An arginine on one helix of the target, the enamine deaminase RidA from Pseudomonadota, is the most distinctive residue of the site considered here. A loop of the binder, a 117-residue nanobody, gathers beside it, next to a patch of target phenylalanines. All structures here are computed rather than measured, and so is every effect on binding.

Target sequence: MSEFMVNFIAFNESRDTCQMVLVEGPWDGDIEDHLRGLQDRMFGCLNAALDGQLAAQFPEAKGLNVLIRIDCYDVPRDEVEAFFGRFTDGIAAMSDYSAAGSPYVCQFLFEISFDTVADA

Starting nanobody: QLQLVESGGGLVQAGGSLRLSCTASGSPFFMGWFRQGPGKEREFVAVIIVWTSGTYYVDSVKGRFTISRDNAKNTLYLQMNSLKSEDTAVYYCAALSDSEDDSTLYWGKGTRVTVSS

Predicted complex (target, then binder):
């Protein structure tokens, strides 16, 4: 079962990048539980992009760069930023999540922001 | 900066079980198992992220393999049940350090698993 839980899909102006936007926060309670949820969402996005589910729902995304963008509001910034950095380093090192040779994804990109108003 | 030593591989009949172990020297952010079957590229099997204890598996092993970690011993385990001939591979332990300055994925030497029918 490949199900991705994004808040929205957006394309950049040059239309070479499909953005899978995850909105996180506010976070209450155990940070480890929230980080596990974010981990699951990010893996879901990666898998949906690689297995063609993203392109099936958004044909314009086929073959584009895929940006996984995390927009955070009222979360523990230092902990979340450290987790994001280590997680993305781990993904970049894993060959199974390389987009090389994929018919659906040109390359994965990752961004995270904190307490920033989302673009309209 | 991380050193990884796997053990537990061997010959097992289809339907059988094996438990792989991997001991790390250092502080990992994540640890995982990869495998390379005959004539195939290395593929991801399972990962545990130390900070969250969250796990993730490739679909082909879900329900049959369980990844776990003993934090006190800095040891990663892979319990493999209901083994199939297609699980035959060299299994590699891999880890990413929790240090922000080290983006290297470290690899063990591998342990061979052969599943006979």

Numbering is sequential along each chain and follows no antibody scheme. In the starting design, the arginine, target Arg86, forms backbone hydrogen bonds with binder Ser97, Ser99 and Asp102. Binder Phe29, Trp51 and Thr52 surround target Phe83, while binder Phe30, Phe34 and Phe44 meet Met94 in a target loop. Each variant makes its swaps in the best nanobody so far, called the template, and is compared with it.

## Variant 1: p.Tyr56Asn

Once p.Tyr56Asn is made, the predicted interaction with the target is strengthened. Binder Tyr56 lies against target Phe43 and hydrogen-bonds to target Asn47. Asparagine keeps both contacts and adds a hydrogen bond to target Tyr97, suggesting that a compact amide fits between these polar partners better than a long phenol. The swap enters the template.

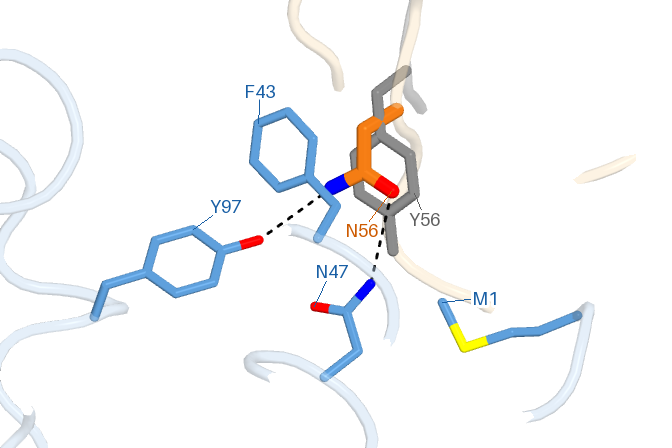
The p.Tyr56Asn swap, with the old side chain in gray, the new one in orange, and target Phe43, Asn47 and Tyr97 in blue. Dashes in these pictures mark polar contacts in a single prediction; some don't hold up in repeat predictions, and the text doesn't count them.

## Variant 2: p.Asp98Tyr

With p.Asp98Tyr, binding is expected to be severely compromised. Binder Asp98 only grazes target Arg86, yet the tyrosine variant cannot be placed reliably on the target. So faint a contact does not explain the loss, although removing a negative charge near the arginine or crowding the loop may contribute. Asp98 stays.

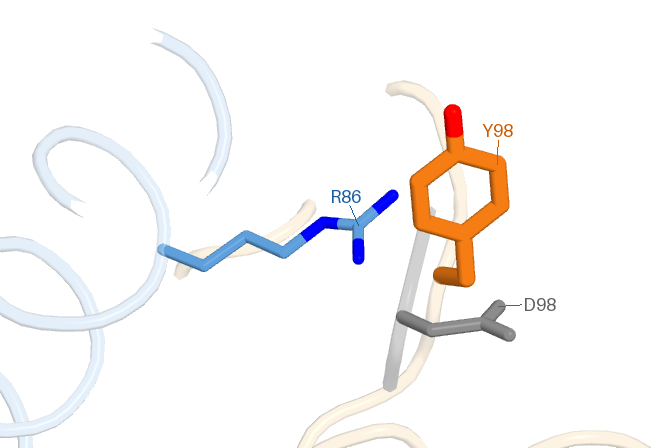
The p.Asp98Tyr swap beside target Arg86.

## Variant 3: p.Glu100Pro

Predicted affinity with p.Glu100Pro improves over the template. Binder Glu100 brushes target Arg86, and proline makes similarly light contact with target Arg86 and Asp89. The benefit may lie within the binder, where proline could stiffen the loop facing the arginine, or in removing a negative charge near target Asp89. Pro100 is carried forward.

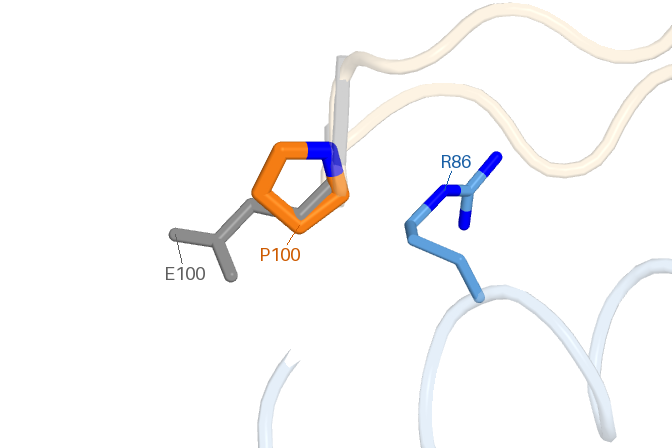
The p.Glu100Pro swap beside target Arg86.

## Variant 4: p.Phe29Tyr and p.Asn56Ala

The modelled interface with p.Phe29Tyr and p.Asn56Ala is far worse than the template's. Binder Phe29 normally nestles among target Phe83, Arg86 and Phe87, and binder Asn56 supplies hydrogen bonds, but the variant has no dependable binding mode. A hydroxyl may be costly to bury among aromatic rings, and alanine lacks a bonding side chain. Either could be responsible, and neither is kept.

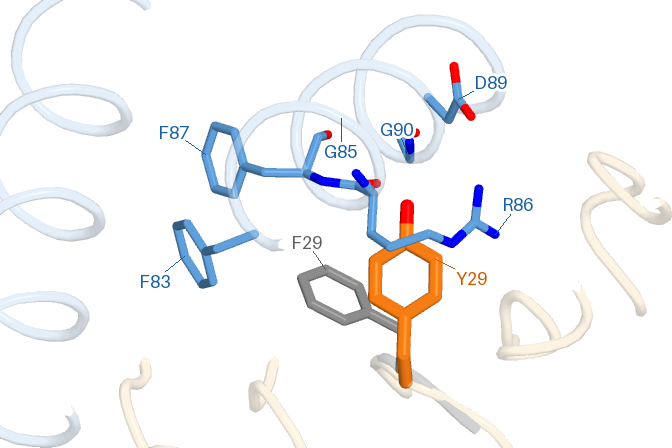
The p.Phe29Tyr swap, laid onto the earlier design's pose, with target Phe83, Arg86 and Phe87.

## Variant 5: p.Pro100Val

Once p.Pro100Val is made, the computed interaction is undermined. Valine still skims target Arg86 but loses proline's slight contact with target Asp89. Since uncharged valine and charged glutamate both fall short of proline, backbone restraint seems a better account of this position than charge alone. The template retains Pro100.

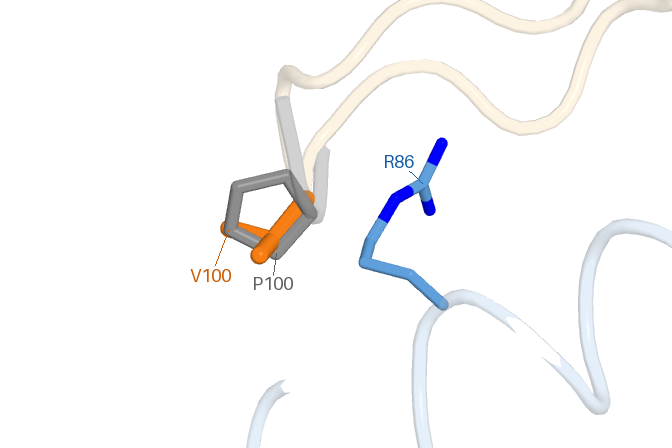
The p.Pro100Val swap near target Arg86.

## Variant 6: p.Asp102Trp

If p.Asp102Trp is made, binding is predicted to suffer greatly. Binder Asp102 forms a backbone hydrogen bond with target Arg86, whereas tryptophan yields no convincing complex. A backbone bond does not require a particular side chain, but a small acidic one may support the loop's shape and complement the arginine's charge. The swap is dropped.

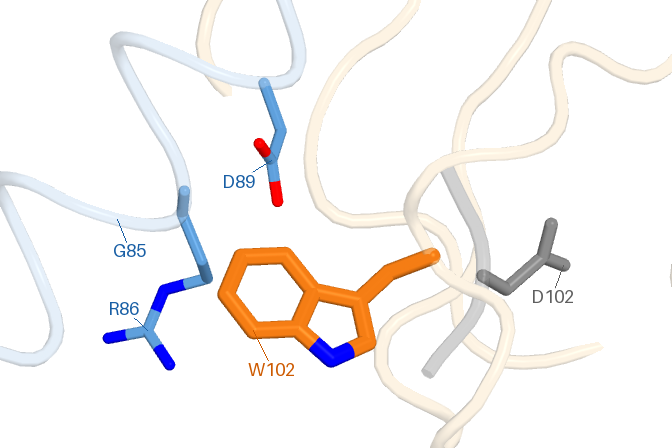
The p.Asp102Trp swap with target Gly85, Arg86 and Asp89.

## Variant 7: p.Leu96Val and p.Asp102Leu

Expected affinity with p.Leu96Val and p.Asp102Leu declines steeply. In the template, binder Leu96 rests on target Arg86 and Asp89, and binder Asp102 bonds to the same arginine. The variant's placement is uncertain. Valine may be too short, and losing the aspartate echoes the preceding variant, but the two effects cannot be separated. Both original residues stay.

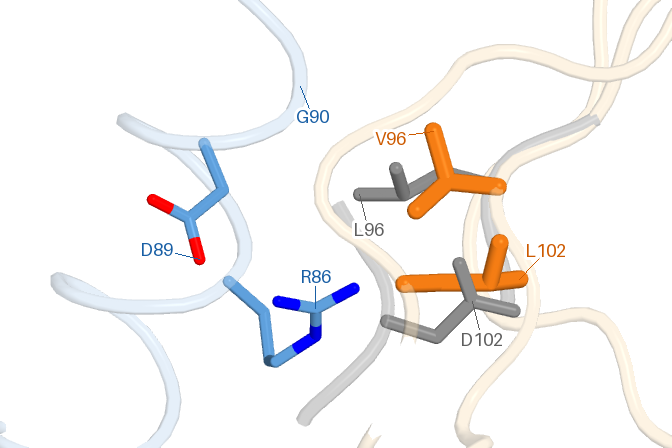
The p.Leu96Val and p.Asp102Leu swaps, laid onto the earlier design's pose, with target Arg86, Asp89 and Gly90.

## Variant 8: p.Phe30Leu and p.Ser99Asp

The interface with p.Phe30Leu and p.Ser99Asp is predicted to be better than the template's. Binder Leu30 only just reaches target Gly90 and Met94, which phenylalanine covers, and binder Ile49 loses contact with target Phe87. Binder Asp99 keeps serine's backbone hydrogen bond to target Arg86. Added negative charge near the arginine might outweigh the lighter packing, though neither swap is tested alone. Both join the template.

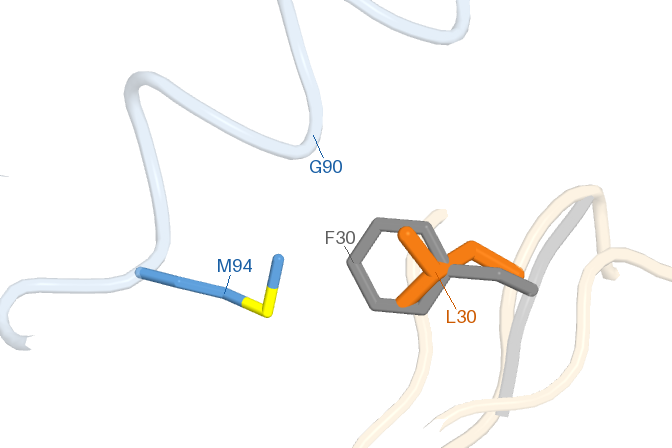
The p.Phe30Leu swap with target Gly90 and Met94.

## Variant 9: p.Ser97Pro

Once p.Ser97Pro is made, the predicted interaction is preserved at about the template's level. The backbone hydrogen bond to target Arg86 survives, and the serine hydroxyl appears dispensable. Binder Ile49 gains contact with target Phe83 and Phe87, and binder Leu105 with target Met94, without evident net benefit. The template keeps Ser97.

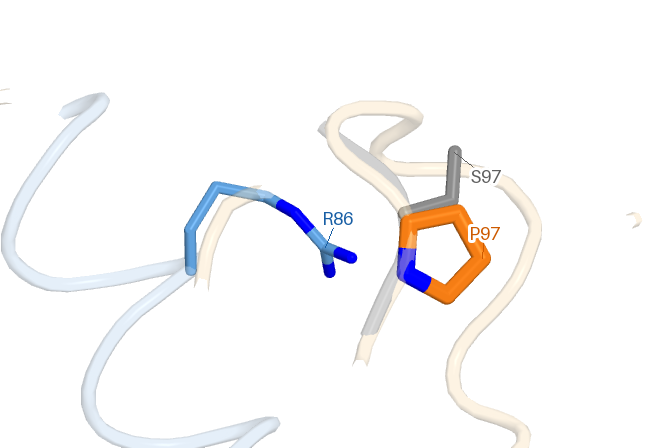
The p.Ser97Pro swap beside target Arg86.

## Variant 10: p.Ile49His

With p.Ile49His, binding is expected to be badly compromised. Binder Ile49 sits against target Gln39 and, in some related designs, reaches target Phe83 and Phe87. Histidine leaves the complex unresolved, perhaps because a flat, polar ring is a poor substitute for a branched hydrocarbon at the edge of this aromatic patch. Ile49 remains.

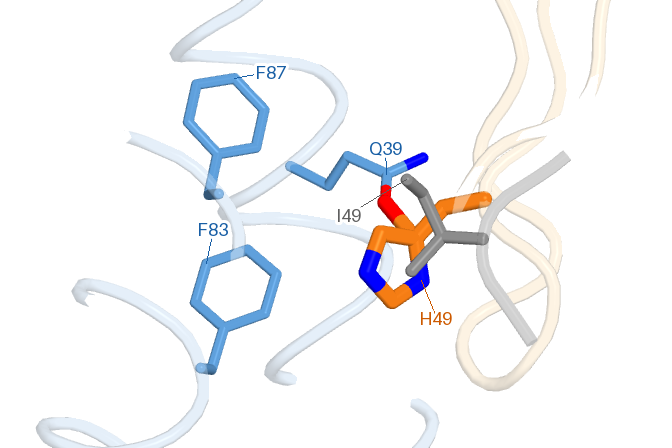
The p.Ile49His swap with target Gln39, Phe83 and Phe87.

## Variant 11: p.Asn56Tyr

Computed affinity with p.Asn56Tyr falls far below the template's. In the current template, binder Asn56 contacts target Phe43 and hydrogen-bonds to target Tyr97. The restored tyrosine lies against target Phe43 and Asn47, bonding to the latter instead. Binder Gly54 also loses a backbone hydrogen bond that the template makes to target Gln39, although binder Ile49 regains target Phe87. The larger ring may displace the neighbouring backbone, and Asn56 is retained.

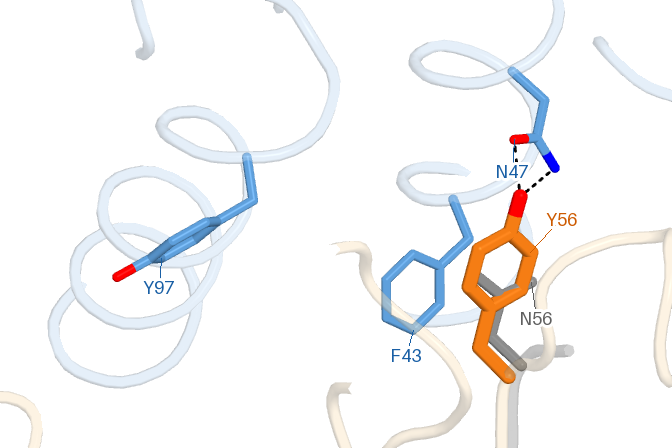
The p.Asn56Tyr swap with target Phe43, Asn47 and Tyr97.

## Variant 12: p.Gly54Ala and p.Leu105Lys

The modelled interface with p.Gly54Ala and p.Leu105Lys is much poorer than the template's. Binder Gly54 ordinarily bonds through its backbone to target Gln39, and binder Leu105 covers target Ala93. No trustworthy arrangement emerges after the swaps. Alanine may disfavor a backbone shape open to glycine, or lysine may bring charge into a nonpolar contact. Neither is isolated here, and both are discarded.

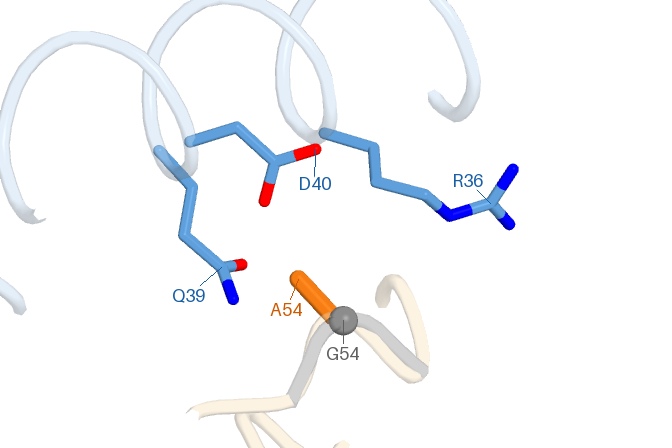
The p.Gly54Ala swap, laid onto the earlier design's pose, with target Arg36, Gln39 and Asp40.

## Variant 13: p.Trp51Tyr

Once p.Trp51Tyr is made, the computed interaction is essentially unchanged. Binder Trp51 leans on target Ala82 and Phe83, whereas tyrosine turns to target Glu32 and Leu35. Binder Ile49 picks up target Phe83 and Phe87, while binder Gly54 loses its bond to target Gln39. These gains and losses appear to balance, and Trp51 stays in the template.

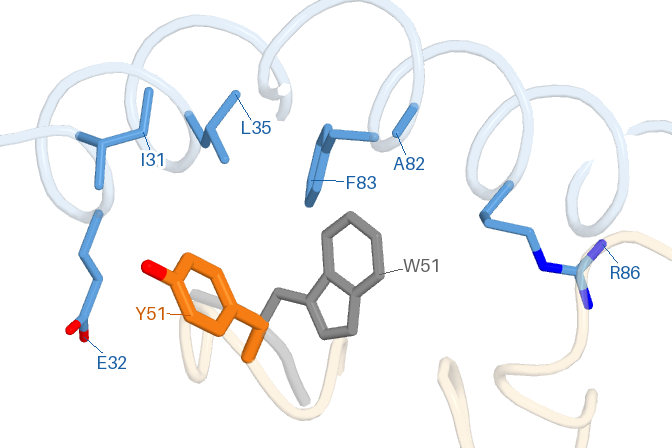
The p.Trp51Tyr swap with target Glu32, Leu35, Ala82 and Phe83.

## Variant 14: p.Phe29Pro

If p.Phe29Pro is made, binding is predicted to weaken sharply. The ring of binder Phe29 engages target Phe83, Arg86 and Phe87, and without it the nanobody finds no well-defined position. Proline probably cannot fill the same space, and its constrained backbone may also distort the loop. The swap is set aside.

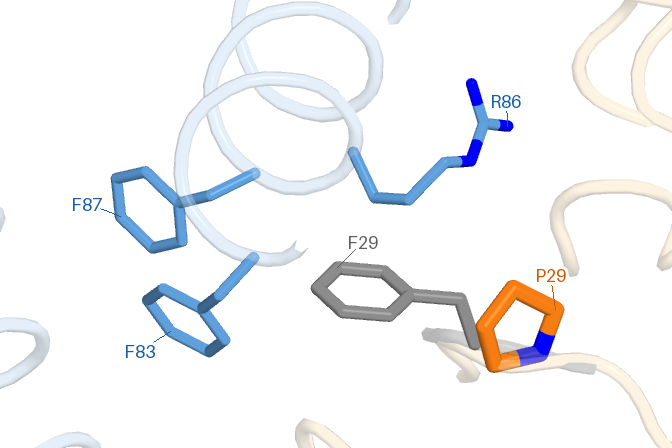
The p.Phe29Pro swap, laid onto the earlier design's pose, with target Phe83, Arg86 and Phe87.

## Variant 15: p.Leu105Trp

Predicted affinity with p.Leu105Trp shows a large decline. Binder Leu105 makes a simple hydrophobic contact with target Ala93, while the tryptophan variant is too uncertain for contacts to be assigned. Both side chains are largely nonpolar, so the likely difficulty is fitting a broad, rigid indole against the helix. Leu105 is kept.

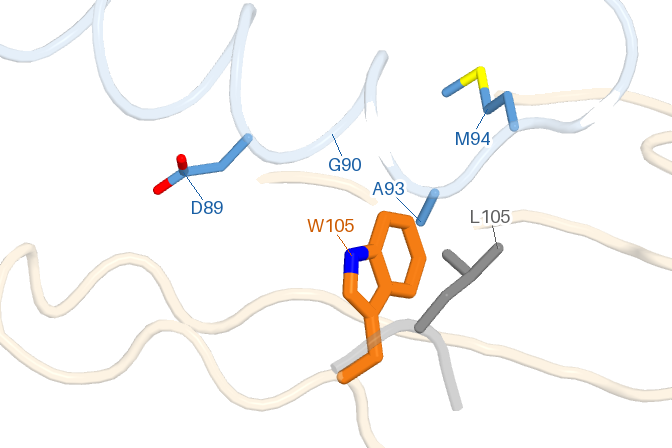
The p.Leu105Trp swap with target Asp89, Gly90, Ala93 and Met94.

## Variant 16: p.Asn56Asp and p.Ser97Gly

The interface with p.Asn56Asp and p.Ser97Gly is expected to be worse than the template's. Binder Asp56 keeps the contacts with target Phe43 and Tyr97 and adds a hydrogen bond to target Asn47, and binder Gly97 maintains the backbone bond to target Arg86. Packing increases around binder Leu30, Phe44 and Ile49, but binder Gly54 no longer bonds to target Gln39. The contacts alone do not explain the decline, which might reflect a partly buried charge or a looser loop. Neither swap is adopted.

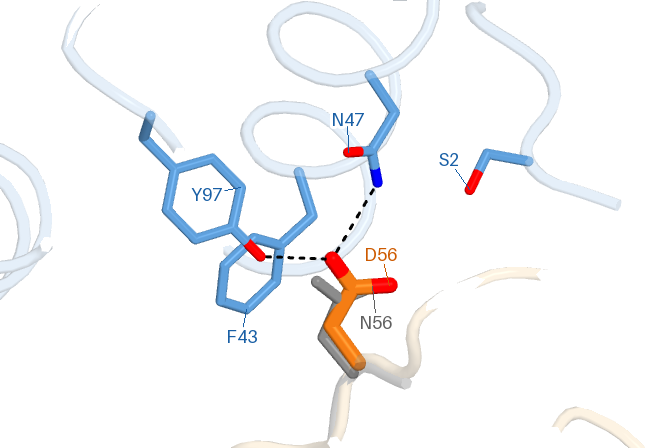
The p.Asn56Asp swap with target Phe43, Asn47 and Tyr97.

## Variant 17: p.Thr52Gln

Once p.Thr52Gln is made, the modelled interaction is severely undermined. Binder Thr52 fits against target Leu35, Arg36 and Phe83, with a backbone hydrogen bond to that arginine and a further hydrogen bond to target Gln39. Glutamine gives no credible bound structure. Although polar, it is probably too long to reproduce threonine's close pairing of methyl and hydroxyl groups. Thr52 stays.

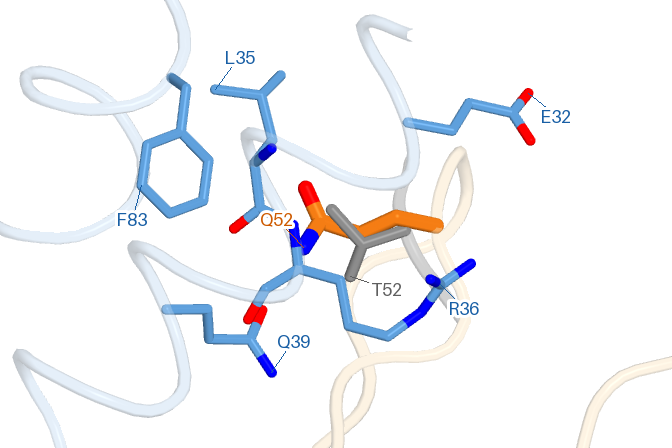
The p.Thr52Gln swap with target Leu35, Arg36, Gln39 and Phe83.

## Variant 18: p.Ile49Ser and p.Leu105Val

With p.Ile49Ser and p.Leu105Val, binding is expected to be greatly impaired. Binder Ile49 and Leu105 meet target Gln39 and Ala93, respectively, and with both shortened the nanobody's orientation becomes doubtful. Lost hydrophobic surface is a plausible cause, although each swap's share is unknown. The template is unchanged.

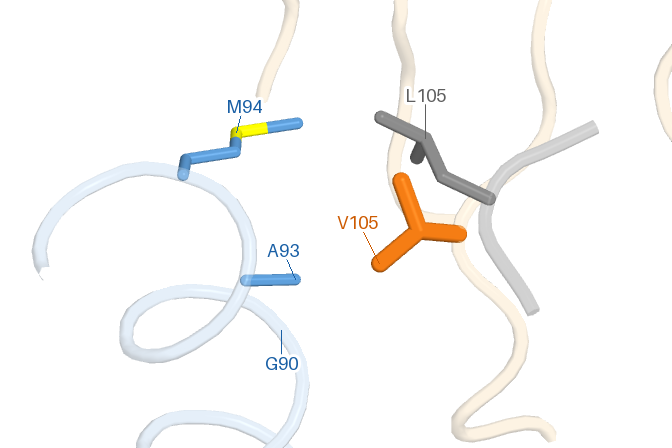
The p.Leu105Val swap with target Gly90, Ala93 and Met94.

## Variant 19: p.Phe29Leu

Computed affinity with p.Phe29Leu drops far below the template's. Leucine preserves the hydrophobic character of binder Phe29, yet no reliable complex results. Target Phe83, Arg86 and Phe87 therefore seem to favor the size and flat face of a phenyl ring, which can lie against both aromatic and guanidinium groups. Phe29 is retained.

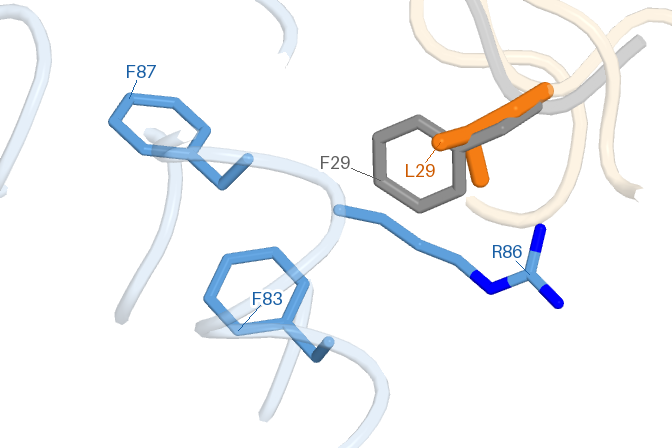
The p.Phe29Leu swap with target Phe83, Arg86 and Phe87.

## The resulting design

The best design overall is variant 8, which carries p.Phe30Leu, p.Tyr56Asn, p.Ser99Asp and p.Glu100Pro. It is predicted to bind far better than the starting nanobody, and its interface is modelled with confidence.

Final nanobody: QLQLVESGGGLVQAGGSLRLSCTASGSPFLMGWFRQGPGKEREFVAVIIVWTSGTNYVDSVKGRFTISRDNAKNTLYLQMNSLKSEDTAVYYCAALSDDPDDSTLYWGKGTRVTVSS

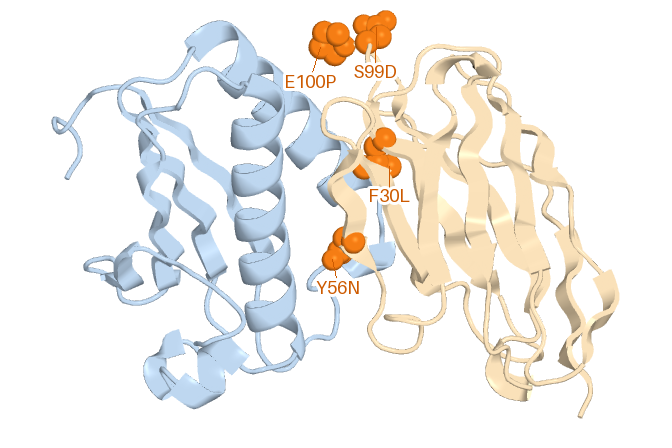
The whole final complex, with the target in pale blue, the binder in pale orange, and side chains that differ from the start as orange spheres.

Around target Arg86, the predictions favor a restrained, acidic binder loop, with backbone hydrogen bonds at positions 97, 99 and 102 and Leu96 packed alongside. Proline is preferred to glutamate or valine at binder position 100 despite making little contact, and position 97 accepts serine or proline. Binder Asp99 and Leu30 are supported only as a pair.

On the target's hydrophobic surface, the models favor binder Phe29 against target Phe83 and Phe87, tryptophan or tyrosine at binder position 51, and the medium-sized aliphatic chains of binder Ile49 and Leu105. Compact residues suit the mixed surface nearby, with binder Thr52 and Gly54 bonding to target Gln39, and binder Asn56 spanning target Phe43 and Tyr97. Binder Phe34, Phe44 and Val47 also make contacts, but no alternatives are tested.

The predictions argue against replacing binder Phe29, lengthening Thr52, making Ile49 polar, or putting large aromatic residues at binder positions 56, 98, 102 and 105. They favor closely fitting side chains and a well-presented backbone over added bulk or a greater number of contacts.